Editing a nanobody against a MaoC-like domain

The surface covered by the binder was a stretch of β-strands and their adjoining loops on a MaoC-like domain-containing protein from Actinomycetes. The binder was a 116-residue nanobody, numbered here sequentially along its chain. All structures and binding effects below were inferred by computation, and none was observed experimentally.

Target sequence: MPRAFEDFRIGDVFDLGARKVTHEEIVRFAREYDPQPRHLGGGDLIASGWHVTAMFMRLYADEVLRHADAEVSPGVDELRWLRPVRPGDVLTGRVTVLGAAASLTRPDCGVLQQRGEFLDQEDRPVMRVVLYGLMRRRGS

Starting nanobody: QVQLQESGGGLVQAGGSLRLSCVASGRVPDNTLFVWFRQAPGKERKFVAAIDPEETKYAESVKGRFTISRDNAKNTVHLQMNSLKPEDTAVYYCHSFNADVYRQYWGKGTQVTVSS

Predicted starting complex, target first:
């Protein structure tokens, strides 16, 4: 059964697993979406911040949203890119529930406020985002 | 625009009590969730207690010792902390979140130090 709004509690932590970042994907993303020299392969190559965010979103979708009765997200509150991400880095995803409250405008849903994080192989934060998720209430 | 200010922190011996306050200024809708978090040095922020019009919630580590309450007339949330332990030492942050406007606010925190 997918998780309903009531199945999420403030303070819950979801481990999203890890993924390795490759040189090829950094350049591929940059060519399509963020074609800055530092993302295209000259010198000290680093991933676009938007690419890092997309990698996080994929883990979040697979590990949280696939198993939840979720509606379309209304957006994010805060997104920070805290450290460069380079080929060979291993990024581990984590989500912490910061808030959970009923919605007056969507009474069939509650709203989760979540902090998403990517950590590198040395457990240093590389990206942090505050996500809002609408989750259907049980029996709705 | 909401601004949150915590007060009531300090130094107390183990077994003692403190009462934290969080005063919200600005427009605060009735359905706003207020949450206390705490952060020990070198650790992540951890959930302590939450209150909205429907219910209160507590972390297991503080149940029976801490009580959250709200004074709507003064836009103030309190955290009564009894039977304090050294493990409760942390900066305590007031947090607010409203599910209909997708806005959050944090206070600057108040230090609580519990000595053995």

In the starting model, the binder's CDR3 loop lay across the target strand running from L98 to A102 and reached the loop from S103 to T105. CDR1 and framework side chains gathered around target I10 and L98. Each round edited the baseline, the best design up to that point, and was compared with it.

Round 1 changed V to R at position 35 and F to L at position 97, and the modelled interaction got much weaker. Binder V35 had rested against target I10, while F97 in CDR3 had covered G99, A101, V111, Q113 and Y132. The variant had no reliable docked arrangement. A long, charged side chain beside isoleucine and the loss of a broad aromatic face were both plausible causes. Neither edit was kept.

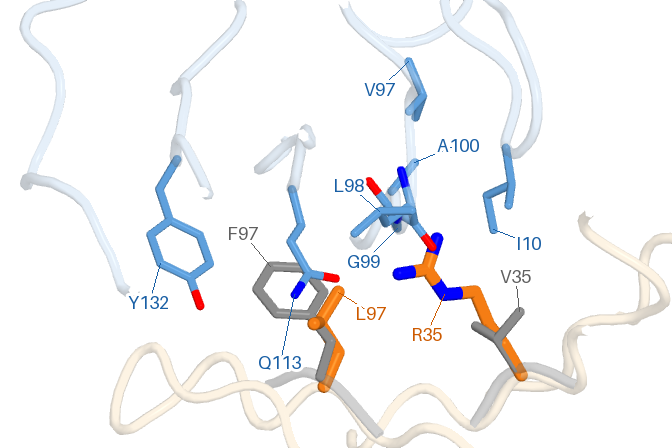
V to R at 35 and F to L at 97, overlaid on the baseline pose near target I10, G99, Q113 and Y132, with old side chains gray, new ones orange and target residues blue. These views use one predicted model apiece and draw its polar contacts as dashes; only those that persist from model to model count as bonds in the text.

Round 2 combined D to V at position 100 with Y to F at position 102, and was predicted to be roughly neutral. The binder, however, docked differently. Its D100 had hydrogen-bonded to target S103 and T105 and to the backbone of L104 and T105, and its Y102 had nestled among P74, V111, Y132 and L134. In the new pose V100 had no lasting contact and F102 lay against target R58, so the similar outcome did not show that the original site tolerated these edits. The baseline stayed.

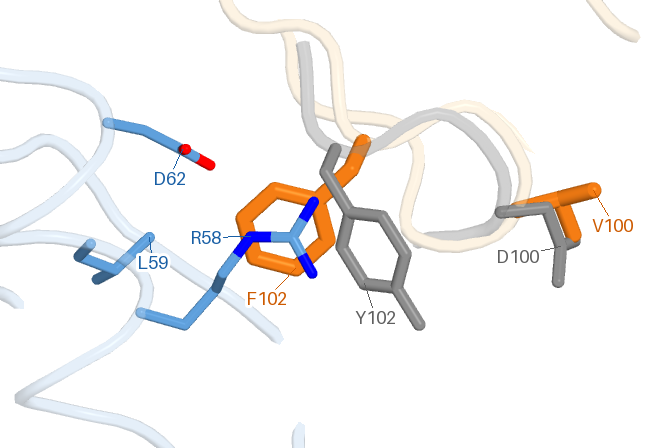
D to V at 100 and Y to F at 102, with the old binder overlaid on the new pose near target R58, L59 and D62.

Round 3 made V to L at position 35 and A to T at position 99, a pair predicted to be strongly deleterious. Binder V35 had touched target I10, and A99 had sat against A101 and V111. With both enlarged, no dependable pose emerged. One or both sites may have lacked room, and the pair was dropped.

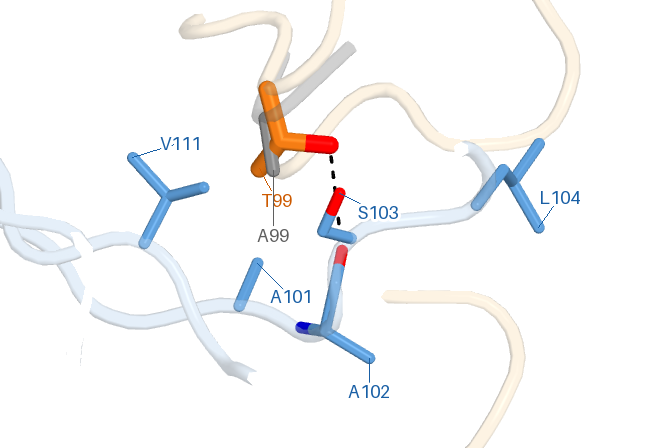
A to T at 99, beside target A101, S103 and V111.

In round 4, R to M at position 103 left the modelled interaction essentially unchanged. Neither side chain held a contact with the target, which suggested that this CDR3 charge mattered little. The edit was not carried forward.

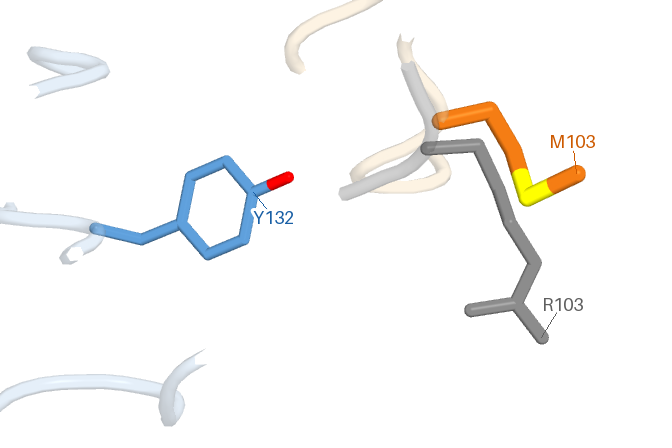
R to M at 103, with target Y132 nearby.

Round 5 tried N to Q at position 31, and the variant was predicted to bind far more weakly. N31 in CDR1 had leaned on target L104. Glutamine offers the same amide on a longer arm, yet the model no longer settled on a pose. The shorter side chain may have suited the local fit or the loop's shape, and it was retained.

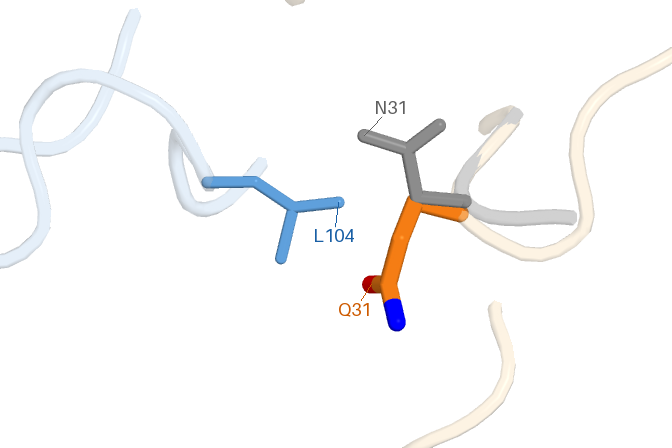
N to Q at 31, overlaid on the baseline pose beside target L104.

Round 6 introduced D to L at position 100, which was expected to hurt badly. Leucine's side chain cannot accept the hydrogen bonds that aspartate had made with the target's S103 to T105 loop, and no convincing pose remained. Together with the altered docking in round 2, this suggested that D100 helped fix the binder at this site. The aspartate stayed.

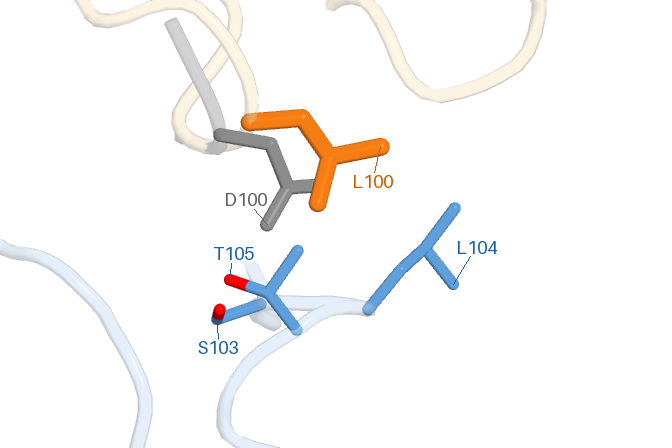
D to L at 100, overlaid on the baseline pose against target S103, L104 and T105.

With D to R at position 30 in round 7, the modelled interaction got much stronger. Neither residue at this CDR1 position engaged the target steadily, although binder Q104 gained packing against target V130. The charge reversal might have altered the loop's shape or longer-range electrostatics, but the contacts did not explain so large a gain. This variant became the baseline.

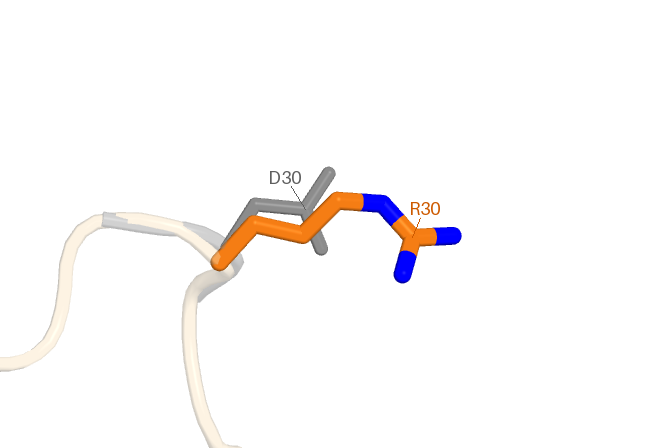
D to R at 30, with no target residue close enough to draw.

Round 8 paired A to W at position 99 with Y to L at position 102, and was predicted to be strongly deleterious. Tryptophan put a large ring system where a methyl group had met target A101 and V111. Leucine removed the ring that had lain among P74, V111, Y132 and L134, at a position whose backbone also hydrogen-bonded to Y132. Either change could have caused the loss of a reliable pose, and both were discarded.

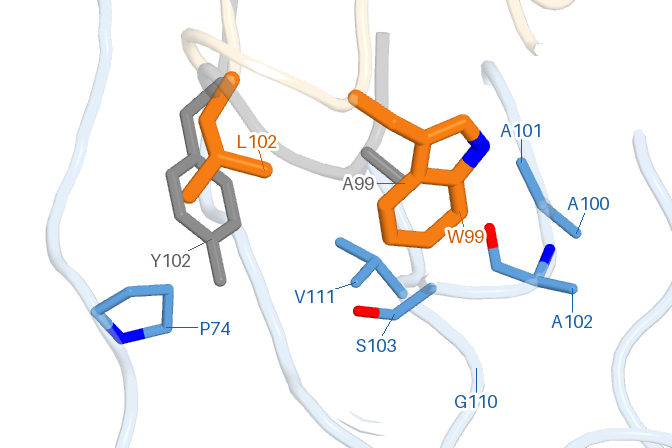
A to W at 99 and Y to L at 102, overlaid on the baseline pose near target P74, A101 and V111.

Round 9 changed P to Y at position 29 and E to G at position 55, giving a design predicted to bind more tightly. Neither position held a target contact before or after. Elsewhere, binder E54 in CDR2 formed a salt bridge with target R137, L33 reached A101, and A99 reached S103. Removing a proline and adding a glycine may have let the loops settle differently, though neither edit could be credited alone. Both entered the baseline.

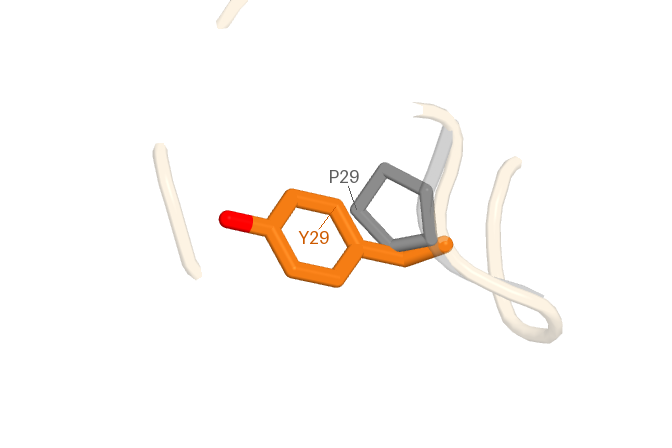
P to Y at 29, with no target residue within drawing range.

In round 10, Q to I at position 104 made the modelled interaction weaker. Binder Q104 had hydrogen-bonded to target E78 and Q113 and packed against Q113 and V130. Isoleucine packed against all of these and made backbone hydrogen bonds to D77 and Y132, but its side chain offered no polar group. Binder H95 and F97 gained contacts along target L98 to A100, while the E54 salt bridge, N31's contact with L104 and L33's with A101 disappeared. The binder seemed to have shifted at a net cost, and the edit was dropped.

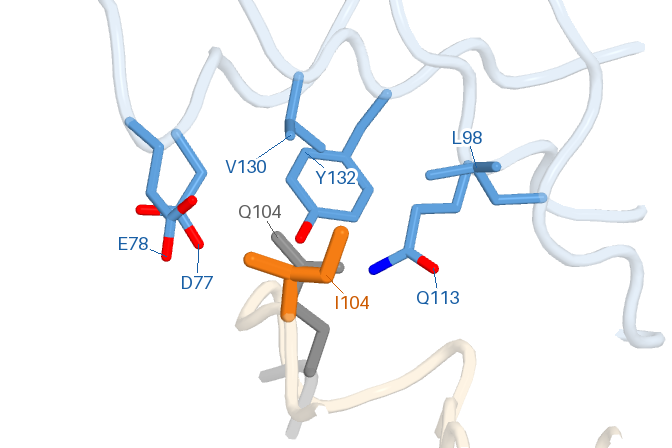
Q to I at 104, among target D77, E78, Q113, V130 and Y132.

Round 11 made R to K at position 103 and Q to S at position 104, which together were predicted to be beneficial. Lysine, like arginine, held no target contact. Serine kept the hydrogen bond to target Q113 while giving up E78 and V130. Binder F97 picked up packing on G99 and Y102 a backbone hydrogen bond to Y132, although A99 lost S103. A small polar residue may have let CDR3 seat better, but the lysine's share was not isolated. Both edits were carried forward.

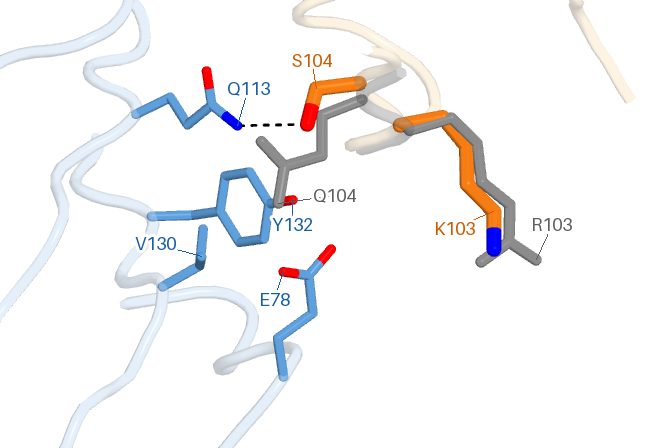
R to K at 103 and Q to S at 104, near target E78, Q113, V130 and Y132.

Round 12 tested L to F at position 33, and the modelled interaction got much weaker. Phenylalanine kept leucine's contacts with target I10, G99 and A101 and added A100. However, binder E54 lost its salt bridge to R137, and D100 lost a hydrogen bond to T105. The larger ring probably nudged the binder away from these polar partners, so leucine was retained.

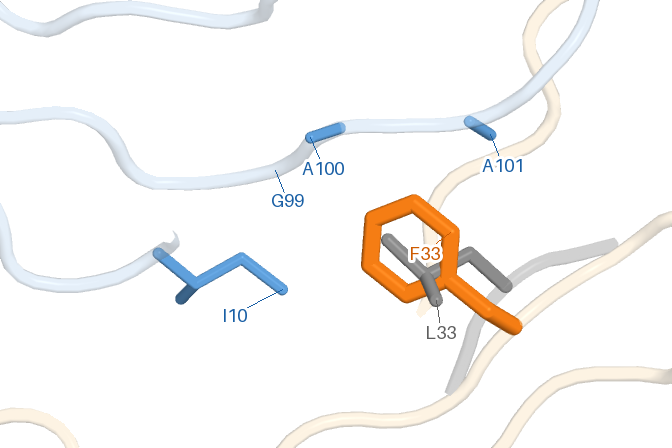
L to F at 33, against target I10, G99, A100 and A101.

Round 13 combined T to D at position 32 with V to L at position 101, and was expected to make little difference. Neither position engaged the target with either residue, though binder L33 lost its contact with target A101. The baseline stood.

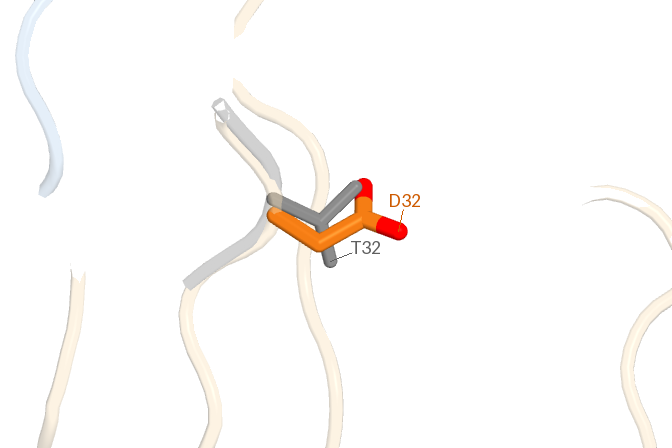
T to D at 32 in the paired variant, with no target residue near enough to show.

Round 14 made T to D at position 32 alone, and was predicted to be neutral. The aspartate again found no target partner, and the two rounds together implied little effect from the edit at 101 either. Threonine stayed.

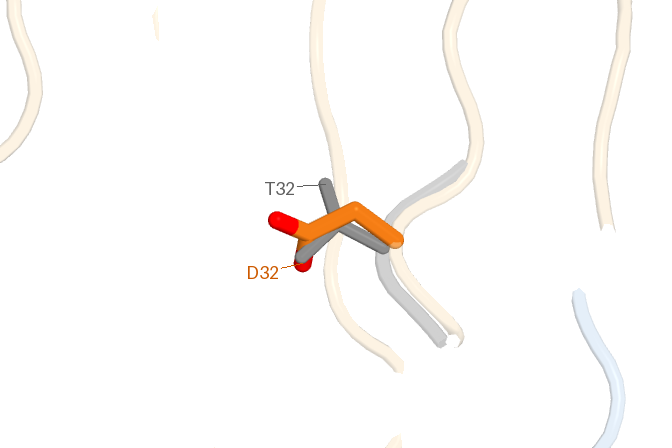
T to D at 32 alone, with no target residue close enough to draw.

Round 15 changed H to L at position 95 and A to L at position 99, and the variant was predicted to bind far more weakly. Binder H95 had hydrogen-bonded to target Q113, and A99 had fitted against A101 and V111. The binder moved to another pose, with L95 on target G17 and L99 on K20. Either the lost hydrogen bond or the added bulk could have displaced it, and neither edit was kept.

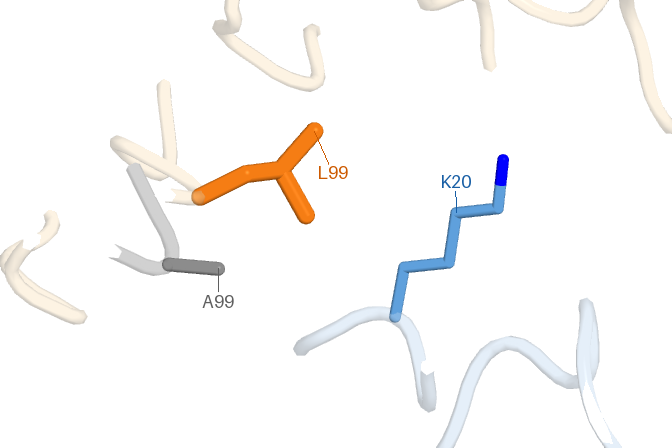
A to L at 99, with the old binder overlaid on the new pose near target K20.

The best design was the baseline from round 11, carrying Y29, R30, G55, K103 and S104. It had a confidently modelled interface and was predicted to bind far more tightly than the starting nanobody.

Final nanobody: QVQLQESGGGLVQAGGSLRLSCVASGRVYRNTLFVWFRQAPGKERKFVAAIDPEGTKYAESVKGRFTISRDNAKNTVHLQMNSLKPEDTAVYYCHSFNADVYKSYWGKGTQVTVSS

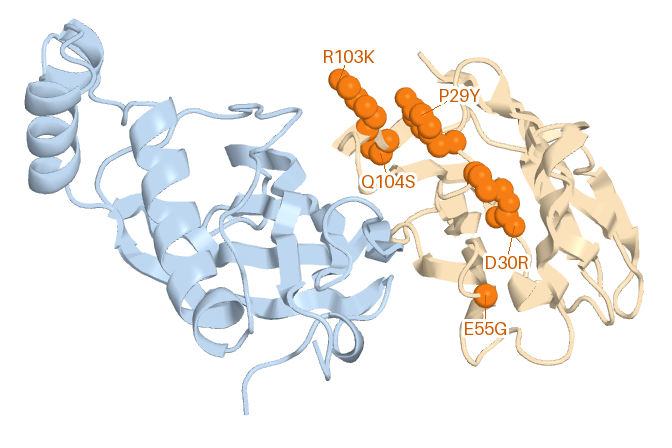
The whole final complex, with the target pale blue, the binder pale orange and side chains that differ from the start as orange spheres.

For this target, the predictions favored a close-fitting nonpolar center. Binder F97 and Y102 supplied aromatic faces around target V111 and Y132, with a small A99 against A101 and V111. Binder L33, V35 and F47 surrounded target I10, and F37 covered L98. Enlarging 33 was predicted to hurt, as was every variant that enlarged 35 or 99, although those always included a second edit.

Around that center, the predictions favored polar partners: binder D100 for the target's S103 to T105 loop, H95 and S104 for Q113, a short N31 beside L104, and E44 and E54 for R94 and R137. They argued against nonpolar replacements at 100 and 104, and against added packing that cost hydrogen bonds or a salt bridge. Positions off the interface were also worth exploring, since arginine at 30 gave the largest predicted gain without any steady contact of its own.